Substitutions in a nanobody against dihydroneopterin aldolase

The nanobody covered a mostly helical surface of bacterial dihydroneopterin aldolase, an enzyme of folate synthesis. Tyrosines and other hydrophobic side chains lay across this patch, with an aspartate toward one end and a lysine toward the other. All structures and changes in binding described here were predicted by computation, and none was measured.

The target sequence: MPFNDDYIELNNIIAATYLGITPEEQSIKQDILINIKLYKDLKSSAVSDKIEDTINYSDVINYLYYELAKTKFNLIESLAEYLASSLADVFNPYAIELDISKTNPPLDYYPDSKITIHIYRKFKES

The starting nanobody: QVQLQESGGGLVQAGGSLRLSCAASGSKISNLVVGWYRQAPGKQREFVAISLEYTINEAGSVKGRFTISRDNAKNTVYLQMNSLEPEDTAVYYCNVFYNGEQYWGQGTQVTVSA

Computed backbone of the complex, before any changes:
């Protein structure tokens, strides 16, 4: 089924969340960088030219901030898994790709480093 | 600051309907992310429904039975619950995202008897 190369991509979303295992990481929100691809057939909205027939990207961004404000995770991959599941519940994509980066990890010998987790999650109609 | 007060819960027989209300004060909610969550005894709080500016969705377990709506003039969010089942028994919470923060109501009890 070659139907689902279509996607909406949101890049360079800057957010803040509690993330990590150290006491400092758990007490102060960290800046993270998020990239999202939501795979969904775009043909219907392309034909209708109506905003209600597509995934509204401002709704995606607002929902992302909404979820980040109520979550705390130890691991980047746990945050990524949660966000993928949450986005799927609301926007019903065929698949999601997520990149989440910690831009200031606590690595003493690696200042200014960036740690990025990439996940891909495919969803099927049950 | 935003304050939320849920109402409309109660005891209802299976198959019945209830409409929950969440009155907001302290800010207009017209363009805010608003949602409904529920928590049954001994379980984690779970998603029920959400309304963004253009997007509305309901959890799969309630889709087709529950509908989120809002009345911006009354600064109020509703959850219309139809075809209620005993498994819907829970405390229902409304929730709003404002100024980077989540605000929650105190909850309203819904009990569905067989």
């Amino acid at each position: 089924m070659p139907f689902n190369d279509d996607y909406i991509e949101l890049n360079n979303i800057i957010a803040a969340t509690y993330l990590g295992i150290t006491p400092e990481e758990q007490s102060i929100k960290q800046d993270i960088l998020i990239n999202i691809k939501l795979y969904k057939d775009l043909k219907s909205s392309a034909v209708s030219d109506k905003i209600e027939d597509t995934i509204n990207y401002s709704d995606v961004i607002n929902y992302l901030y909404y979820e980040l404000a109520k979550t705390k995770f130890n691991l980047i991959e746990s945050l990524a898994e949660y966000l993928a599941s949450s986005l799927a519940d609301v926007f019903n994509p065929y698949a999601i790709e997520l990149d989440i980066s910690k831009t200031n990890p606590p690595l003493d010998y690696y200042p200014d480093s960036k740690i990025t987790i990439h996940i891909y999650r495919k969803f099927k109609e049950s | 600051q935003v304050q939320l007060q849920e109402s409309g819960g109660g005891l209802v027989q299976a198959g019945g309907s209830l409409r929950l209300s969440c009155a907001a004060s302290g800010s207009k909610i017209s363009n805010l992310v608003v949602g409904w969550y529920r928590q049954a005894p001994g379980k984690q709080r779970e998603f029920v429904a959400i309304s963004l500016e253009y997007t509305i969705n309901e959890a799969g377990s309630v889709k087709g039975r529950f509908t989120i709506s809002r009345d911006n003039a009354k600064n109020t969010v509703y959850l219309q619950m139809n075809s209620l089942e005993p498994e819907d028994t829970a405390v229902y919470y409304c929730n709003v995202f404002y100024n980077g923060e989540q605000y929650w109501g105190q909850g309203t009890q819904v009990t569905v008897s067989a």

Residues are numbered sequentially along each chain, without an antibody numbering scheme. At the outset, the binder's CDR2 lay against target D59, Y63 and V90, while side chains from CDR1, CDR3 and the framework surrounded target Y66. Each step altered the incumbent, the best design so far, and was judged against it.

The first step was L52→F in CDR2, where the leucine packed against target D59, N62 and Y63. After this substitution, the binder was predicted to bind far more loosely. No reliable bound arrangement emerged, so new contacts could not be assigned. A rigid ring may not fit the space that suited leucine.

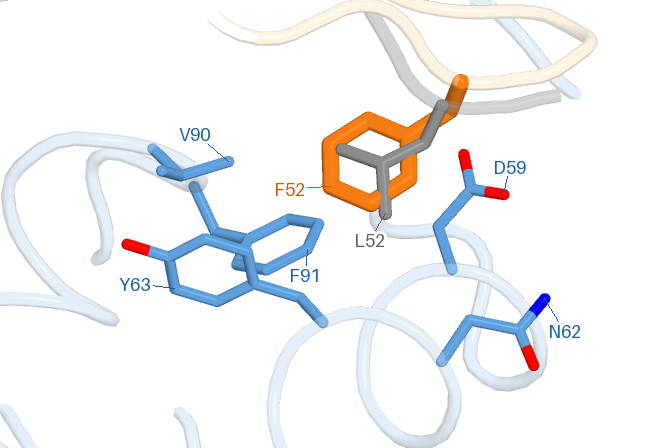
L52→F beside target D59, N62, Y63, V90 and F91, with the old side chain gray, the new one orange and the target's residues blue. These views use one predicted model apiece and draw its polar contacts as dashes; the text goes by what most predictions agree on, which may be fewer bonds.

Next came V33→I in CDR1, where the valine rested on target N62 and Y66. The binder bearing isoleucine engaged the target more tightly in the model and became the incumbent. The partners stayed the same, so the extra carbon probably filled a small gap beside them.

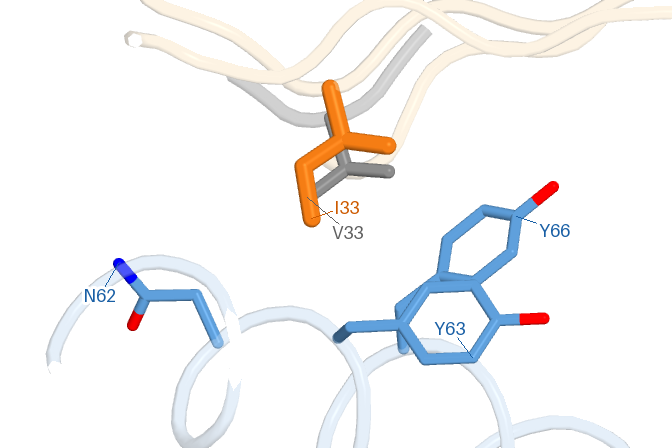
V33→I beside target N62, Y63 and Y66.

N31→G removed a CDR1 side chain that had no steady contact with the target. The prediction, in short, was little or no change, and N31 stayed. Glycine made no lasting contact either, suggesting that this position contributed little to the interface.

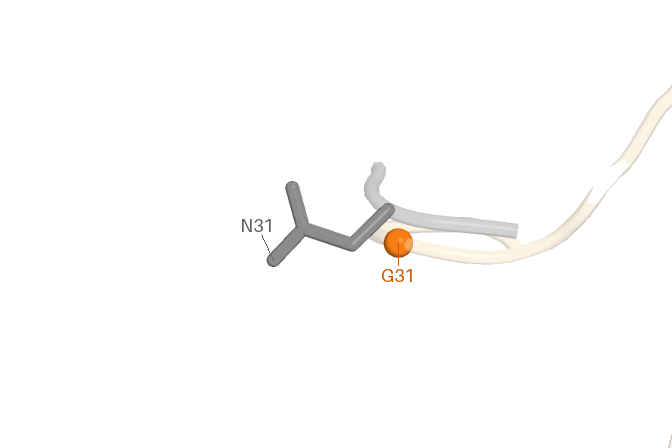
N31→G, with no target residue near enough to be drawn.

T55→N altered a CDR2 threonine that hydrogen-bonded to target D59 through both backbone and side chain and packed against target F91. The substitution made the modelled binder less sticky and was dropped. Asparagine kept the backbone bond and the F91 contact but lost the side-chain bond, and some packing on target Y66 and K70 disappeared elsewhere. Threonine's hydroxyl was probably better placed for the carboxylate than the longer amide.

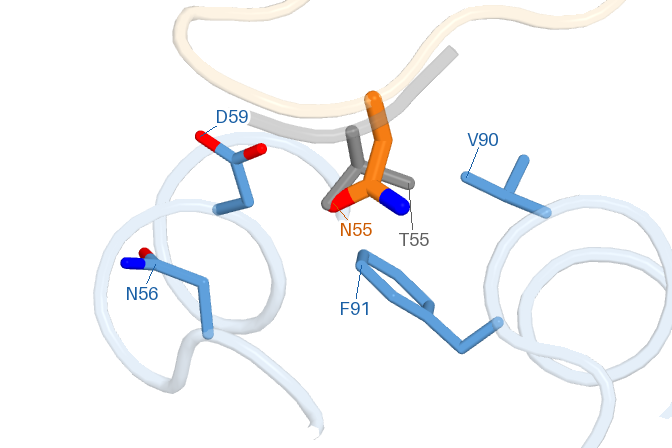
T55→N near target N56, D59, V90 and F91.

In CDR3, N95→V replaced an asparagine that both hydrogen-bonded to target Y66 and packed against it. Predicted binding was severely impaired, and no dependable pose was found. Valine is similar in size, but its side chain is branched and cannot hydrogen-bond, so it may have left the tyrosine without a needed polar partner.

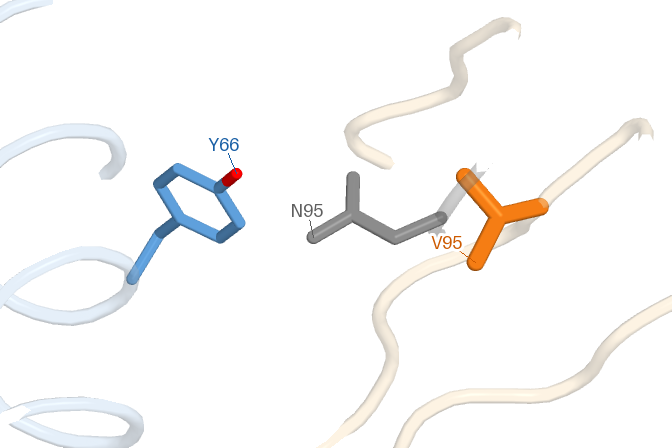
N95→V beside target Y66.

Q102→H changed a CDR3 glutamine that hydrogen-bonded to the backbone of target Y66 and packed on Y66 and K70. After this substitution, the binder was predicted to bind tighter, and it became the incumbent. Histidine preserved those contacts and also reached target A69, although binder Y37 no longer packed on Y66. The flat ring plausibly covered more of the helix while still offering a hydrogen-bond donor.

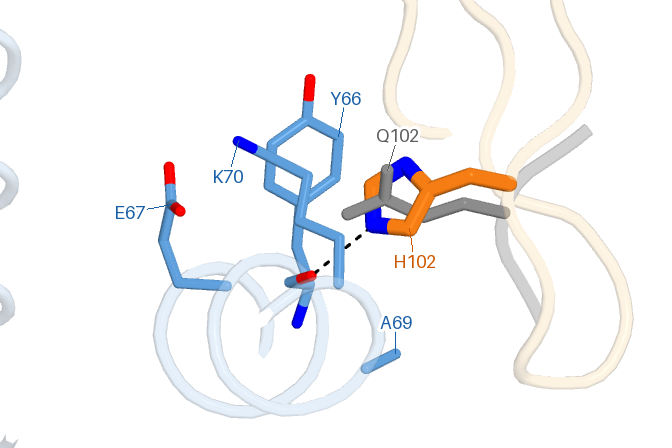
Q102→H near target Y66, E67, A69 and K70.

I56→L exchanged one isomer for another at a CDR2 position with no persistent target contact. The leucine variant was computed to engage the target about as tightly as the incumbent and was not adopted. Leucine also stayed clear of the target, which probably explained the indifference.

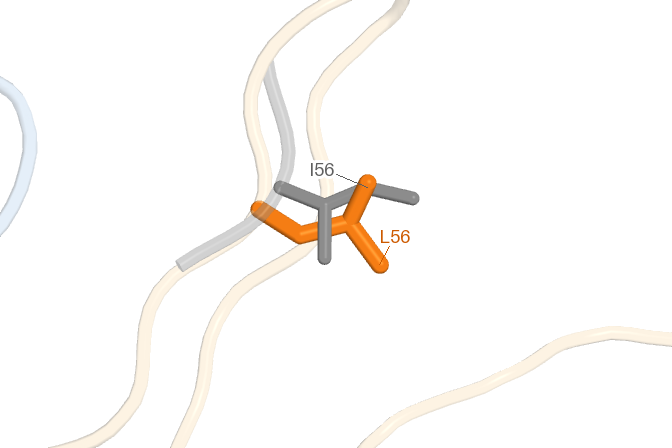
I56→L, with no target residue within drawing range.

Y54→H replaced a CDR2 tyrosine that packed on target I51, N56 and D59 and hydrogen-bonded to D59 through its backbone. The predicted result was no real change, and tyrosine remained. Histidine kept the backbone bond and the packing on N56, to which it added a hydrogen bond. It lost the other packing, and neighbouring CDR2 residues shed contacts with target D59 and V90. Apparently a smaller ring could serve about as well.

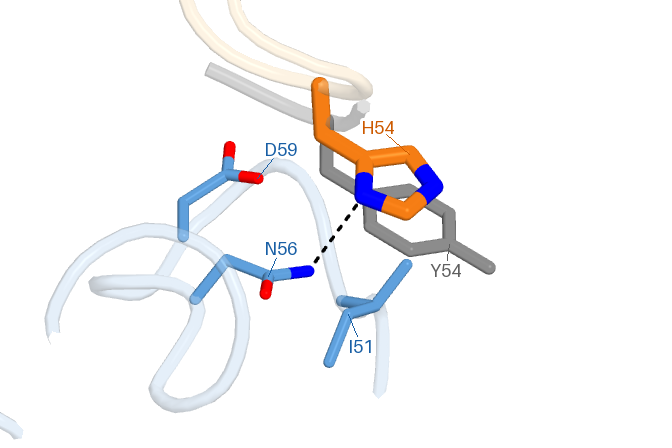
Y54→H beside target I51, N56 and D59.

I33→Y put an aromatic ring where the binder's isoleucine touched target N62 and Y66. In the model, this rendered the binder far less sticky, and isoleucine was retained. Tyrosine touched both residues and even hydrogen-bonded to N62, but binder N95 lost its packing on Y66. A space that accepted one extra carbon was probably too small for a whole ring.

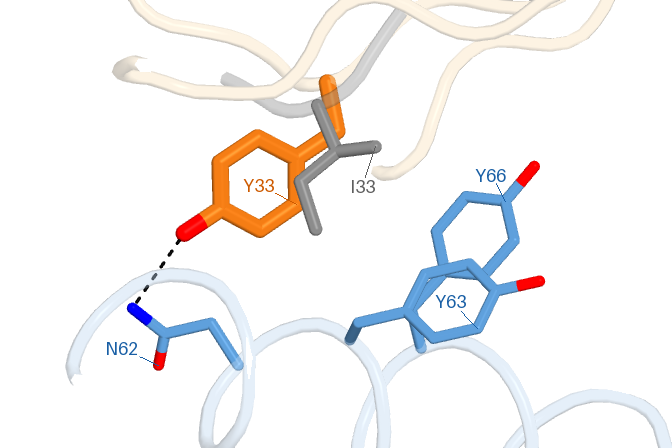
I33→Y beside target N62, Y63 and Y66.

N57→G removed a CDR2 side chain that hydrogen-bonded to the backbone of target D89 and V90 and packed on V90. Binding was predicted to improve, and the variant became the incumbent. Glycine only grazed those residues, so the contacts did not explain the gain. Losing the side chain may have relieved crowding or let the binder's backbone settle more comfortably.

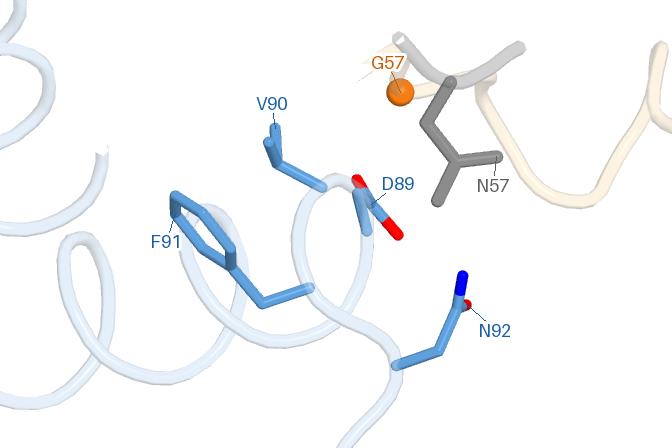
N57→G near target D89, V90, F91 and N92.

Y54→D placed a carboxylate at the binder position whose tyrosine lay against target I51, N56 and D59. With aspartate there, the binder was expected to bind far more loosely, and it had no credible pose. Since histidine had been tolerated, the likely causes were the loss of a ring and a negative charge next to target D59.

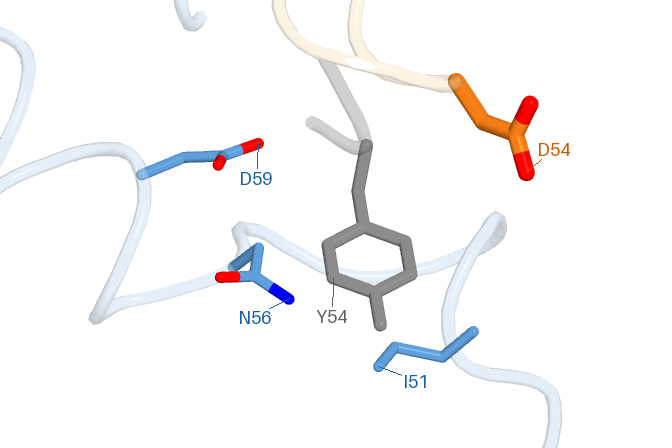
Y54→D laid onto the incumbent's pose, with target I51, N56 and D59.

L52→H altered the binder leucine that now packed on target D59 and Y63. The histidine variant was predicted to engage the target far less tightly than the incumbent, and its position on the target could not be established. Together with the phenylalanine result, this suggested a site shaped for an aliphatic side chain and unsuited to rings, whether polar or nonpolar.

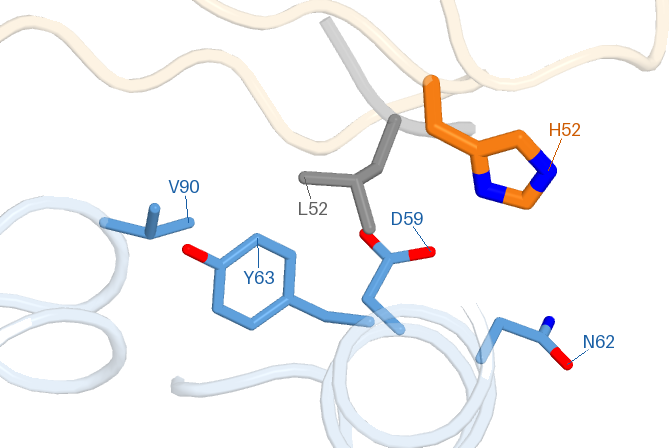
L52→H laid onto the incumbent's pose, with target D59, N62, Y63 and V90.

G57→R introduced a long, charged side chain where the binder's glycine scarcely met target D89 and V90. The computed verdict was worse binding, so glycine stayed. Arginine hydrogen-bonded to the D89 backbone and packed on V90, but binder F47 lost its packing on D89 and binder T55 its packing on D59. As with asparagine, a side chain here seemed to cost more than its contacts repaid.

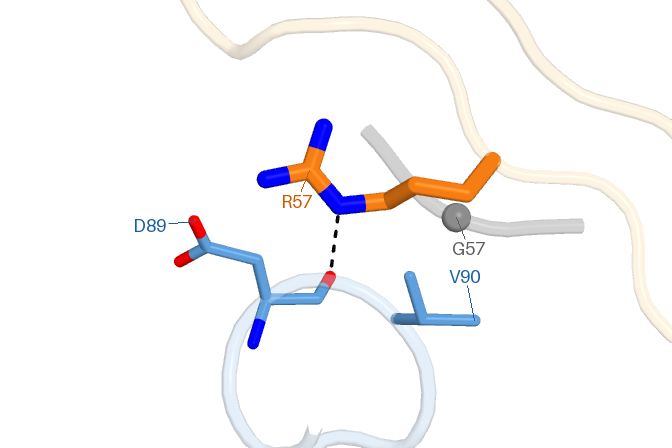
G57→R beside target D89 and V90.

H102→D replaced the binder histidine that bonded to the target Y66 backbone and lay over Y66, A69 and K70. The substitution left the binder less sticky in the prediction and was discarded. Aspartate formed a salt bridge with K70 but gave up the hydrogen bond and the packing, while binder F47 and N95 also lost packing contacts. The ion pair was probably too little compensation.

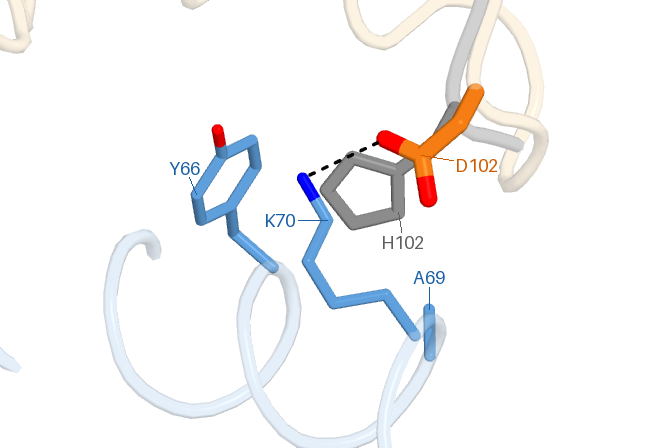
H102→D near target Y66, A69 and K70.

Y54→H was then tried on the newer incumbent, whose tyrosine still contacted target I51, N56 and D59. Computed binding was essentially unchanged, and tyrosine was kept. Histidine packed on N56 and retained the backbone bond to D59, this time without a hydrogen bond to N56. That bond therefore seemed incidental to the tolerance for histidine.

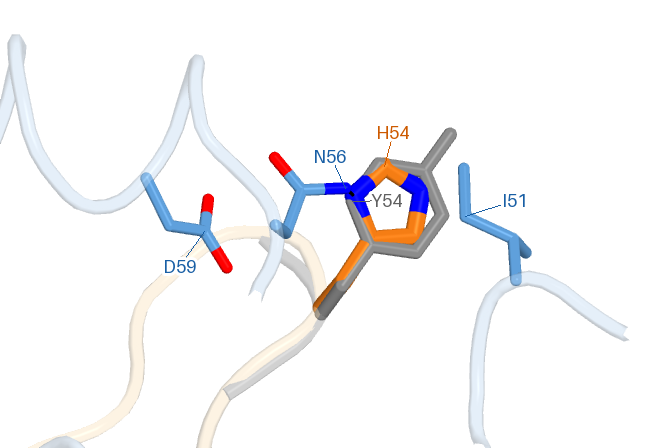
Y54→H with target I51, N56 and D59.

H102→R put a positive charge in place of the binder ring that covered target Y66, A69 and K70. After the substitution, the binder was expected to bind more loosely, and histidine stayed. Arginine kept the backbone bond and the packing on Y66 and K70, adding a hydrogen bond to the Y66 side chain and a salt bridge with target E67. However, it lost A69 and brought like charge close to K70, and binder F47 came off target D89. These costs plausibly outweighed the additions.

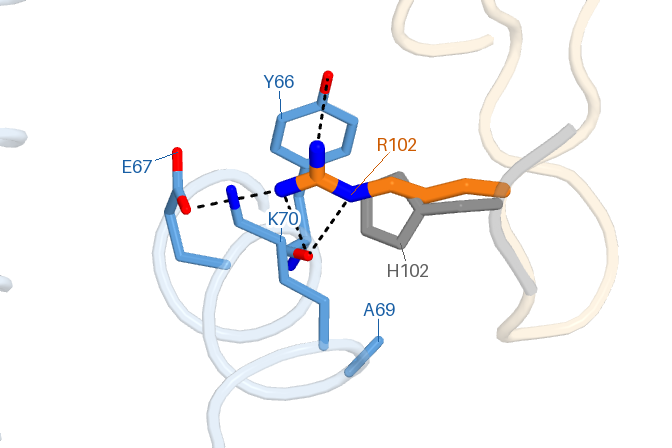
H102→R near target Y66, E67, A69 and K70.

N31→G was revisited, with the binder's asparagine still lacking any stable target contact. The glycine variant was modelled to bind about as tightly as the incumbent and was not carried forward. It again made no steady contact, consistent with a position outside the interface.

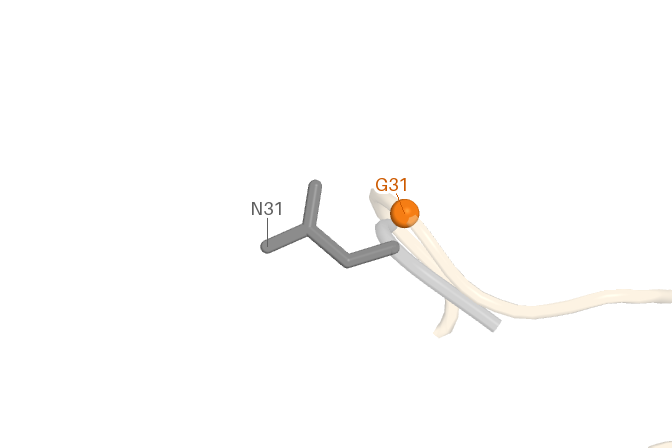
N31→G, shown without target residues because none lay close enough.

The best design overall carried V33→I, N57→G and Q102→H. It was predicted to bind far better than the starting nanobody, with a confidently modelled interface.

The final sequence: QVQLQESGGGLVQAGGSLRLSCAASGSKISNLIVGWYRQAPGKQREFVAISLEYTIGEAGSVKGRFTISRDNAKNTVYLQMNSLEPEDTAVYYCNVFYNGEHYWGQGTQVTVSA

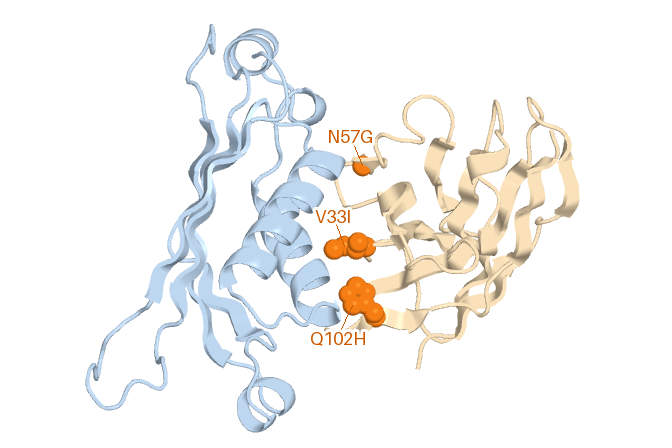
The whole final complex, with the target pale blue, the binder pale orange and the side chains that differ from the start as orange spheres.

On this target, the predictions favored a close fit around Y66. The binder supplied it with a medium-sized aliphatic residue at I33, hydrogen bonds from Y37 and N95, and packing from I50 and F97, although Y37, I50 and F97 were never varied. At binder position 102, the predictions favored histidine, which could bond to the target backbone while covering A69 and K70. Around target D59, they favored leucine at binder position 52, a tyrosine or histidine ring at 54 and threonine at 55, with the CDR2 backbone also bonding to the aspartate. Opposite target D89 and V90, glycine at binder position 57 fared best, while binder positions 31 and 56 were indifferent to the substitutions tried.

The predictions argued against rings at binder positions 33 and 52, valine at 95, asparagine at 55, and the charged residues tried at 54, 57 and 102. Added hydrogen bonds and salt bridges did not reliably improve predicted binding, and side chains that suited the available space generally did better.